Tuning a minibinder against peptide deformylase

The starting design is a helical minibinder of 69 residues that lays its first helix, third helix and C-terminal tail against bacterial peptide deformylase. All structures and binding effects here are computed by a predictive model, not measured.

Target: MLKIETGKDNEILRTVAPEVKTAELNEAIKLGKEMLKYIKNPKNGGVGLAAPQVGFSTRVIIVSLLKNREDDSFKTIIMINPEIIEHSENMLIDEEGCLSLPGQKGKVKRYESIKVNYIDEKKSKKTLVLSGLSARIVQHEIDHLNGILFIDYLT

Starting design: SLSPAEREAIVRELKDVLERMLEGHPEFATPEHRRIFDEAKALLDANRDLERAKRLTVELFEKMASQMM

Computed backbone of the complex, before any changes:
Amino acid sequence: MLKIETGKDNEILRTVAPEVKTAELNEAIKLGKEMLKYIKNPKNGGVGLAAPQVGFSTRVIIVSLLKNREDDSFKTIIMINPEIIEHSENMLIDEEGCLSLPGQKGKVKRYESIKVNYIDEKKSKKTLVLSGLSARIVQHEIDHLNGILFIDYLT
Amino acid sequence: SLSPAEREAIVRELKDVLERMLEGHPEFATPEHRRIFDEAKALLDANRDLERAKRLTVELFEKMASQMM
């Protein structure tokens, strides 16, 4: 049963997670599916989750994305080895919180739009262009993989 | 035009998003957030007015999601 790692000084949250190698993809996908099951349980909740937050130092995240096109549908996806390869010059400030830092909030400046590469649960390489809240969610979760918490951007 | 399977998948996804935002962390919900949730859930449960249910779910997501990352 997964549980959330908490605390600004938690060692796992502050470690840079290693890249998932090709030979490790099946294990990473299995973890991603467990994380997806965790976040979809209403008692747990959330819209984003990084593997360090559940005690695993590996580059796997779950993100709930709002499509910003014609049908306004949601999808919640697994991203393995997510990497931002392009970003806008413009940035937006908005309030963030984190499942690993209960009771803490703060305004964080993030890129308005990003282009992100990742590997999906079918071992396919994917690229997405995201903006606004979806871009913010992905940036927040990728920071977890680099040992960065949103409070690091606050005074 | 949605097939019945596509419609069911959308309804399931909207309910999933709604439940994850409010039920796990009700401490983040204002009375306004709860009113939006209640209307969207009622429409989805009654299988009525999918477009309004989608708009309400998007509105709630935009208001709450950044606190739940």

On the binder's first helix, Arg20 hydrogen-bonds to target Gly46, Ser64 and Thr76. On the third, Phe61 rests among target Val47, Phe74 and Leu133. Binder Ser66, Met68 and Met69 form backbone hydrogen bonds with target Gly97, Val47 and Leu99, respectively. Each round changes the incumbent, the best design so far.

What does Arg20His/Gly24Thr do in the first helix?

Prediction: Binding is expected to be weaker, and the starting design stays. Arg20 supplied a hydrogen-bond network, and the Gly24 backbone bonded to target Pro42. The variant cannot be placed reliably, and neither change can be singled out.

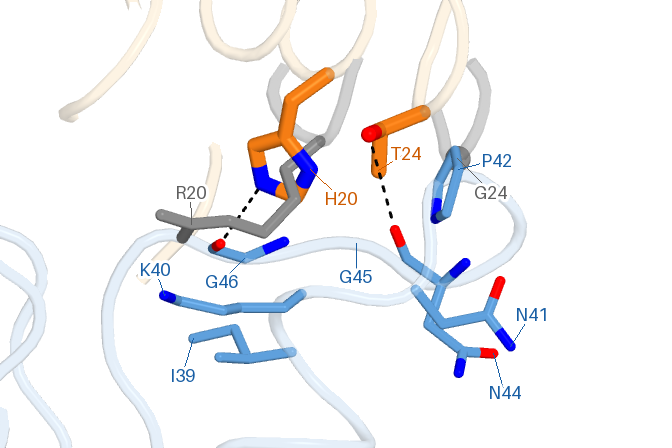
Arg20His/Gly24Thr near target Lys40, Pro42 and Gly46, with old side chains gray, new ones orange and target residues blue. Here and below, any dashes link polar atoms that lie close in one sampled model; the text counts only contacts that most of the models share.

How does Ser66His fare near the end of the third helix?

Prediction: Modelled binding is stronger, and this becomes the incumbent. Histidine keeps the backbone bond to target Gly97 and lies against target Glu95, whose backbone serine hydrogen-bonded. New contacts nearby, from Ala65 to target Leu133 and Met69 to target Arg136, may contribute.

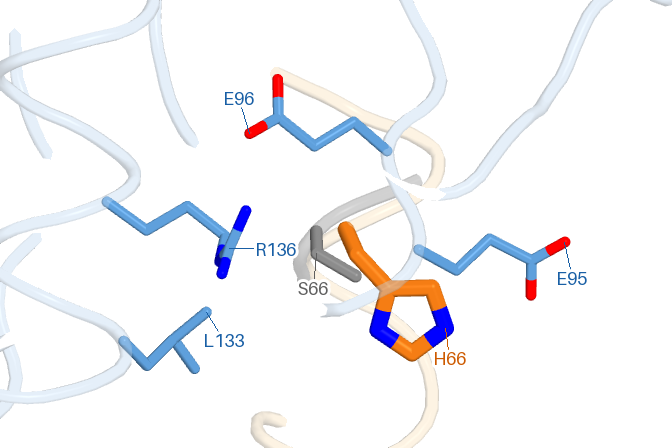
Ser66His with target Glu95, Glu96, Leu133 and Arg136.

What follows from Val17Phe/Gln67Ser?

Prediction: The design is predicted to bind far more weakly. Phe17 adds target Val47 to valine's contact with target Phe74, while position 67 stays marginal. Met69 loses its backbone bond to target Leu99, so the larger ring may unsettle the tail, though the changes are not separated.

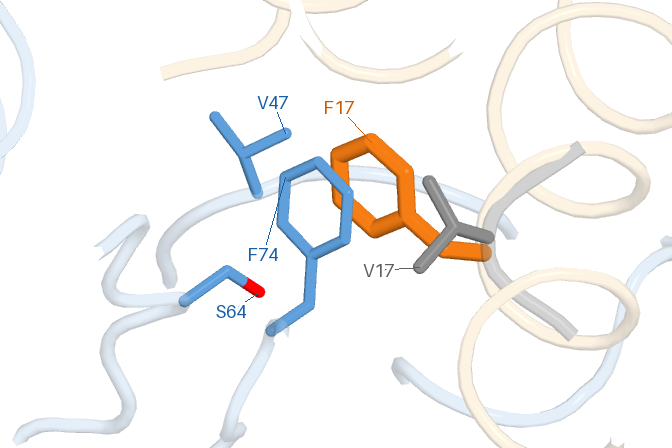
Val17Phe beside target Val47, Ser64 and Phe74.

How does the tail respond to Met68Phe/Met69Ala?

Prediction: The computed effect is strongly negative, leaving no dependable bound structure. Met68 lay against target Gly46, while Met69 reached target Glu96, Arg136, Ile137 and His140. Alanine is probably too short to fill that pocket, but phenylalanine may also cost something.

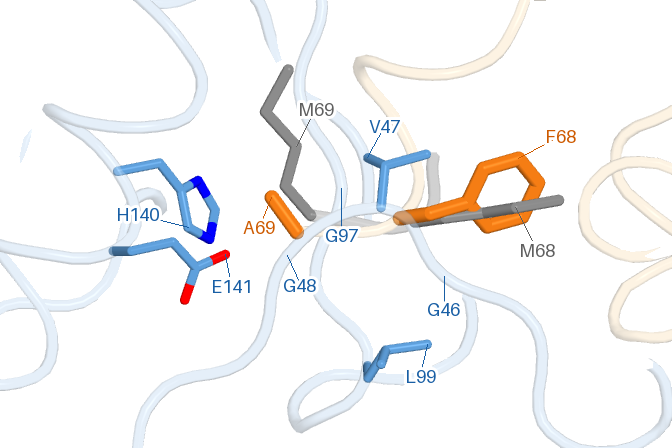
Met68Phe/Met69Ala among target Gly46, Val47, Leu99 and His140.

And Met69Ser alone?

Prediction: The design is far less likely to bind, by the model, which finds no convincing placement. This single change suggests that the pocket at target Ile137 and His140 needs more nonpolar bulk than a small, polar serine offers.

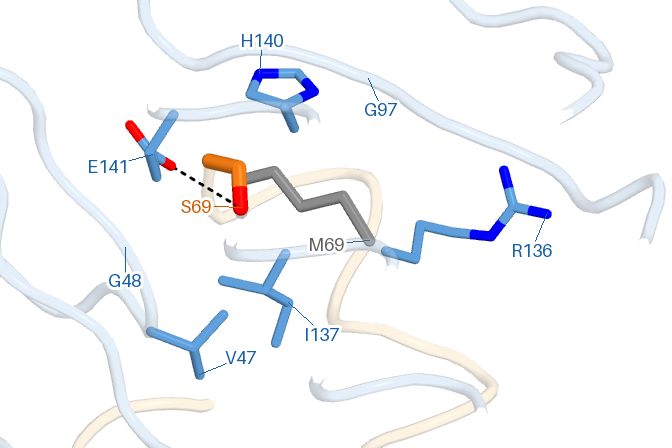
Met69Ser with target Arg136, Ile137 and His140.

What happens with Arg20Ile/Gln67Phe?

Prediction: The design is predicted to bind more tightly, and both changes carry forward. Ile20 trades arginine's hydrogen bonds for packing against target Pro42, Gly45 and Gly46, a surface plausibly suited to a compact nonpolar group. Gln67 only grazed the target, whereas Phe67 lies against target Glu95 and Lys105, whose carbon stems can support a ring.

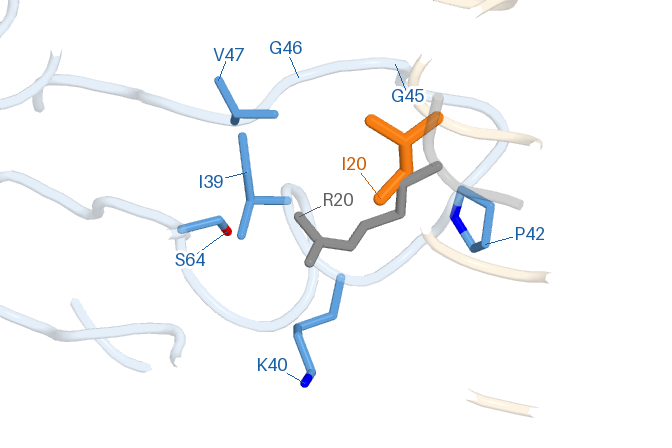
Arg20Ile beside target Pro42, Gly45 and Gly46.

What does the reversal Ile20Arg do with Phe67 kept?

Prediction: Computed binding is weaker, so Ile20 stays. Arginine regains hydrogen bonds to target Gly46 and Ser64 but gives up isoleucine's packing, and binder Phe28 leaves target Gly103. This round isolates a benefit of isoleucine, perhaps because hydrogen bonds do not repay the cost of taking a charge out of water.

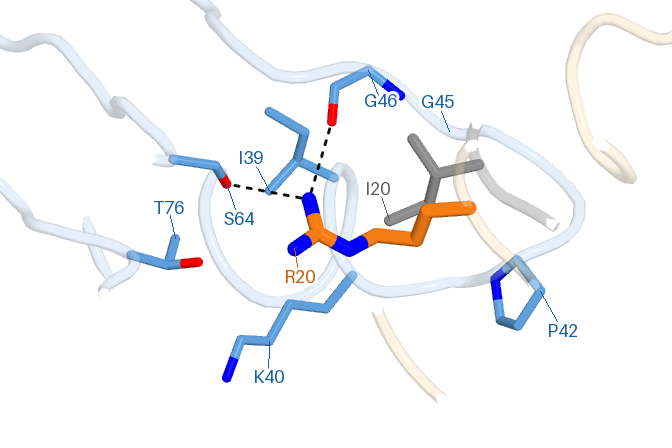
Ile20Arg with target Lys40, Gly46 and Ser64.

How does His66Ser/Met68Ile compare?

Prediction: The modelled effect is positive, giving an incumbent with Ile20, Phe67, Ile68 and the original Ser66. Serine keeps the hydrogen bonds to target Glu95 and Gly97. Ile68 loses a backbone bond to target Gly48 but extends methionine's packing from target Gly46 to Gly45 and Val47. That broader fit may explain the gain, although the changes arrive together.

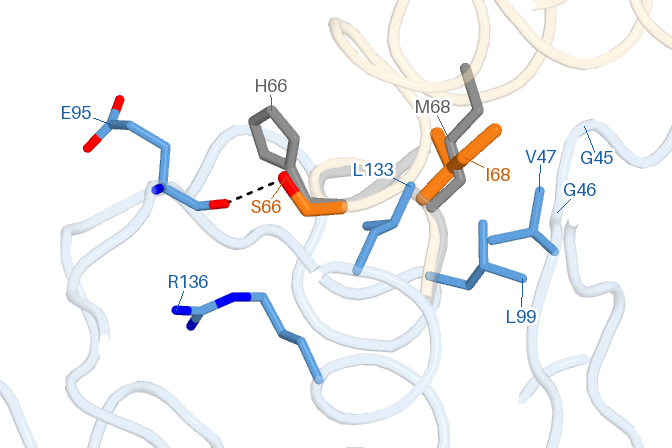
His66Ser/Met68Ile among target Gly45, Gly46, Val47 and Glu95.

What comes of Ala65Thr/Ile68Pro?

Prediction: Expected binding is much weaker, and the binder's position becomes uncertain. Ala65 nestled against target Val47 and Leu133, where threonine may be crowded. Proline restricts the backbone and lacks an amide hydrogen, which could disrupt the pairing of position 68 with target Val47.

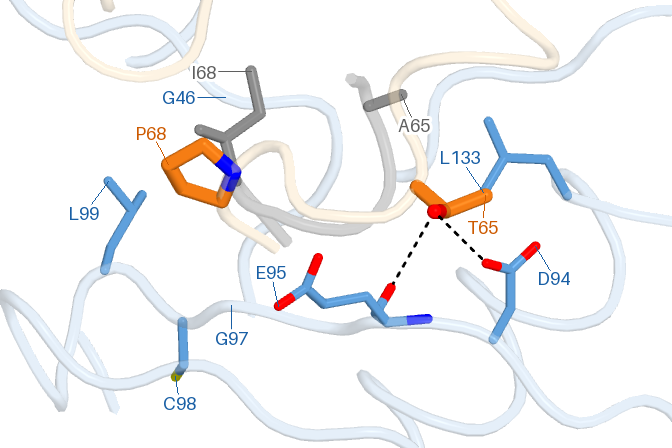
Ala65Thr/Ile68Pro near target Gly46, Gly97 and Leu133.

What is the effect of Glu23Asp in the first helix?

Prediction: The variant is predicted to bind more weakly. Glu23 leaned on target Lys43 and Gly45, while aspartate makes no lasting contact. The charge is unchanged, so the likely cause is shorter reach.

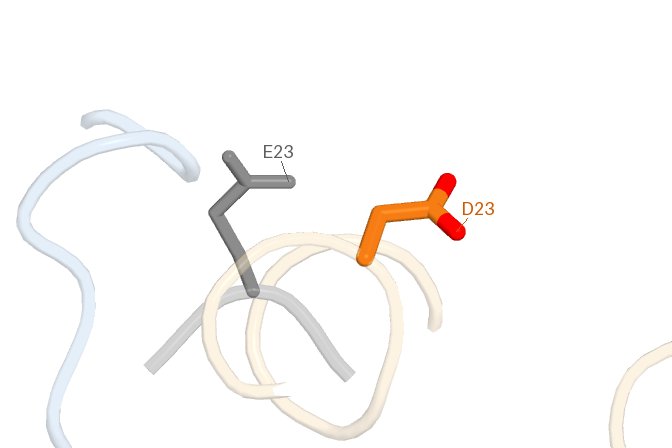
Glu23Asp with the old binder overlaid on the new pose and no target residue close enough to draw.

How does Phe28Asn/Ile68Phe fare?

Prediction: Binding is far less likely, by the model. Phe28, in the loop after the first helix, covered target Gly103, Gln104 and Lys105; asparagine only brushes the last. Phe68 keeps the backbone bond to target Val47 but packs only against target Gly46. Either loss could matter.

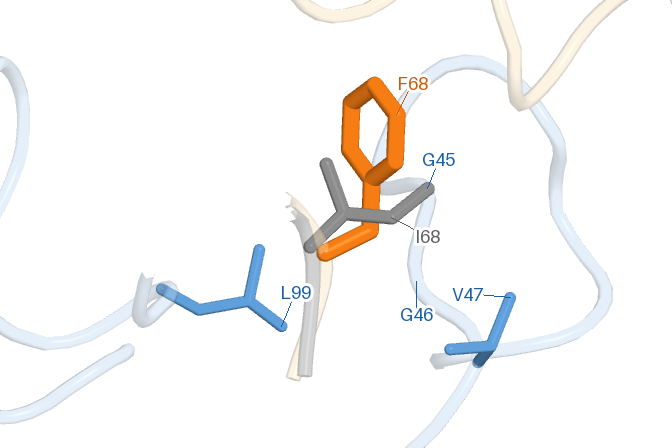
Ile68Phe beside target Gly45, Gly46, Val47 and Leu99.

What about Phe28Tyr/Phe61Met?

Prediction: The computed effect is negative. Tyr28 exchanges some packing for hydrogen bonds to the backbone of target Gly103 and Gln104. Met61 retains target Leu66 and Phe74 but loses target Val47 and Leu133, hinting that a ring spans this nonpolar patch better, though neither change is tested alone.

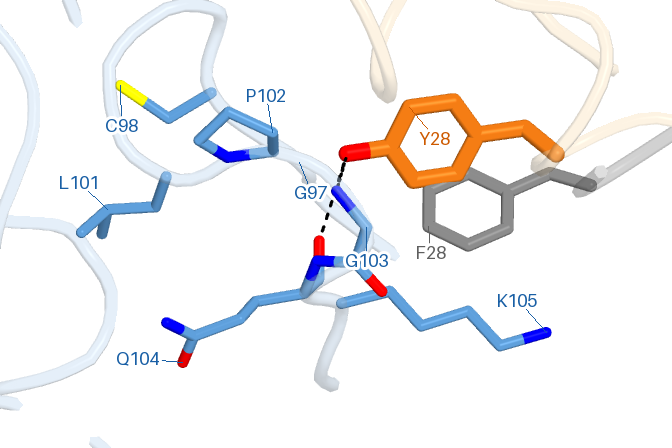
Phe28Tyr with target Gly103, Gln104 and Lys105.

What does Met69Leu do at the tip of the tail?

Prediction: Modelled binding is about the same, and Met69 stays. Leucine keeps the backbone bond to target Leu99 and contact with target Ile137 and His140, while dropping target Glu96 and Arg136. The retained contacts appear to be the more important ones.

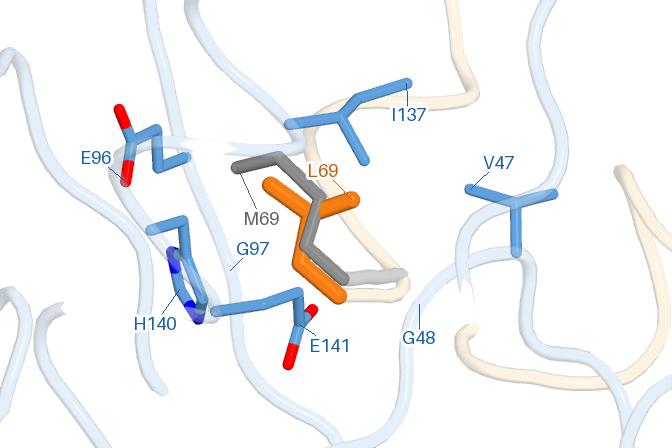
Met69Leu near target Glu96, Ile137 and His140.

And Leu14Met in the first helix?

Prediction: The expected effect is roughly neutral, so the incumbent stands. Methionine settles against target Phe74, which leucine scarcely reached, but binder Glu13 loses its contact with that ring, possibly offsetting the gain.

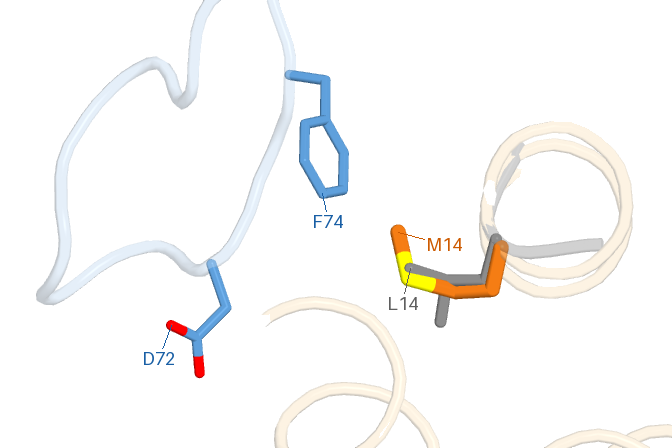
Leu14Met beside target Asp72 and Phe74.

How does the isomer swap Ile68Leu turn out?

Prediction: The design is predicted to bind more weakly. Leucine adds a backbone bond to target Gly48 but loses target Gly45, and binder Glu23 parts from target Lys43 and Gly45. Isoleucine's branch, closer to the backbone, may fit this glycine-rich loop better.

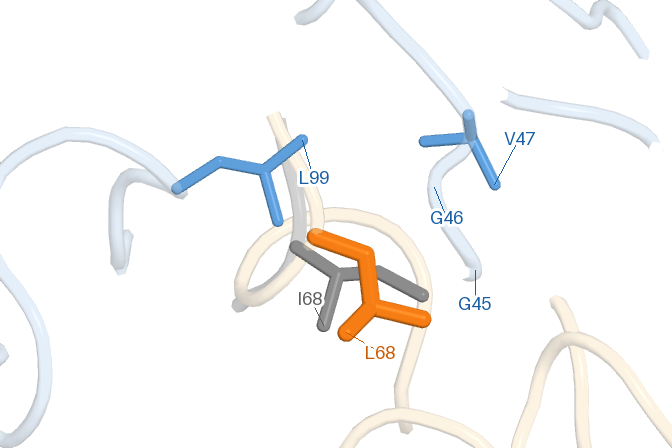
Ile68Leu with target Gly45, Gly46 and Val47.

What does Gly24Tyr do at the end of the first helix?

Prediction: Computed binding is much weaker. Glycine merely skimmed target Gly45, while tyrosine meets target Pro42 and Lys43. However, binder Glu23 loses its contacts and His25 leaves target Pro102, suggesting that the ring displaces its neighbours.

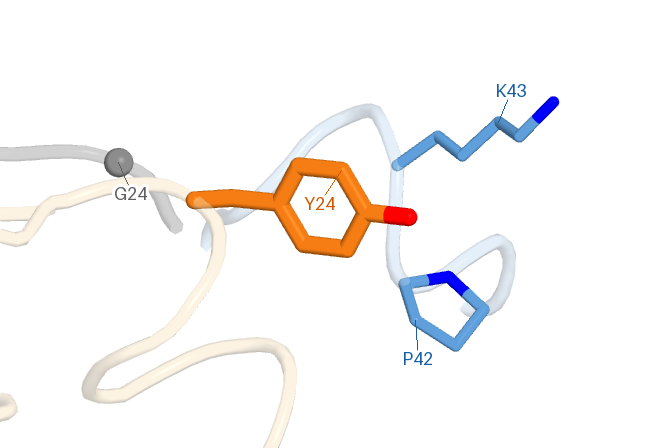
Gly24Tyr near target Pro42 and Lys43, with the old binder overlaid on the new pose.

What results from Val17Arg/Met69Tyr?

Prediction: The modelled effect is strongly negative, with no trustworthy complex. Val17 touched target Phe74, a nonpolar setting that may not suit a charge. Tyrosine may be too large or rigid for methionine's place beside target Ile137 and His140. Either change could be responsible.

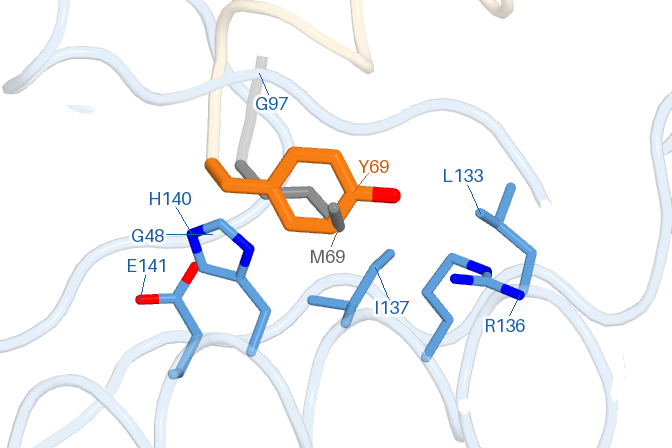
Met69Tyr among target Arg136, Ile137 and His140.

How does Gly24Tyr/Phe67Ser compare?

Prediction: The design is much less likely to bind, by the model, and no clear arrangement emerges. Serine removes the ring that lay on target Glu95 and Lys105. Since Gly24Tyr is already very costly alone, the share of Phe67Ser is unknown.

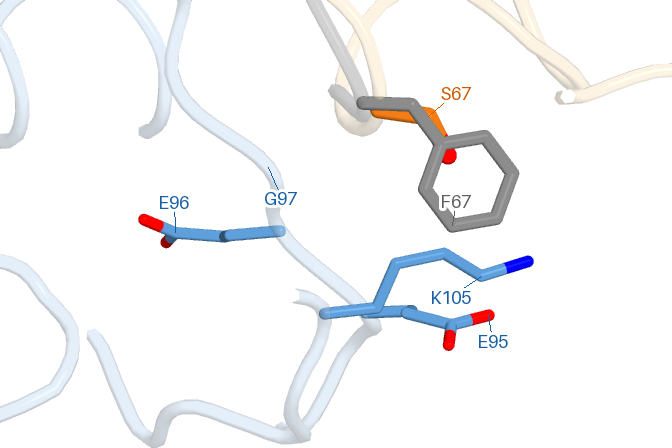
Phe67Ser with target Glu95, Gly97 and Lys105.

The best design overall comes from the eighth round and differs from the start by Arg20Ile/Gln67Phe/Met68Ile. It is predicted to bind far more tightly than the start, with a confidently modelled interface.

Final design: SLSPAEREAIVRELKDVLEIMLEGHPEFATPEHRRIFDEAKALLDANRDLERAKRLTVELFEKMASFIM

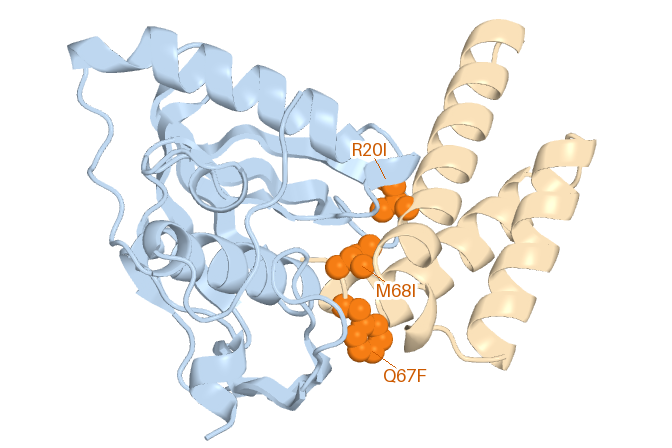
The whole final complex, with the target pale blue, the binder pale orange and the side chains of Arg20Ile/Gln67Phe/Met68Ile as orange spheres.

For this target, the predictions favor a binder whose positions 66, 68 and 69 pair backbone to backbone with target Gly97, Val47 and Leu99. They prefer isoleucine to leucine at 68, and methionine or leucine at 69 against target Ile137 and His140. In the first helix, they favor isoleucine at 20 against the target's Pro42 to Gly46 stretch, glutamate's reach at 23 and glycine over tyrosine at 24. Phenylalanines at 28, 61 and 67, with compact Val17 and Ala65, supply further packing, though the evidence for each comes from paired changes.

The predictions disfavor a small polar residue at 69, a bulky ring at 24 and exchanging the packing at 20 for arginine's hydrogen bonds. Less certainly, they argue against proline or phenylalanine at 68, tyrosine at 69 and large side chains at 17.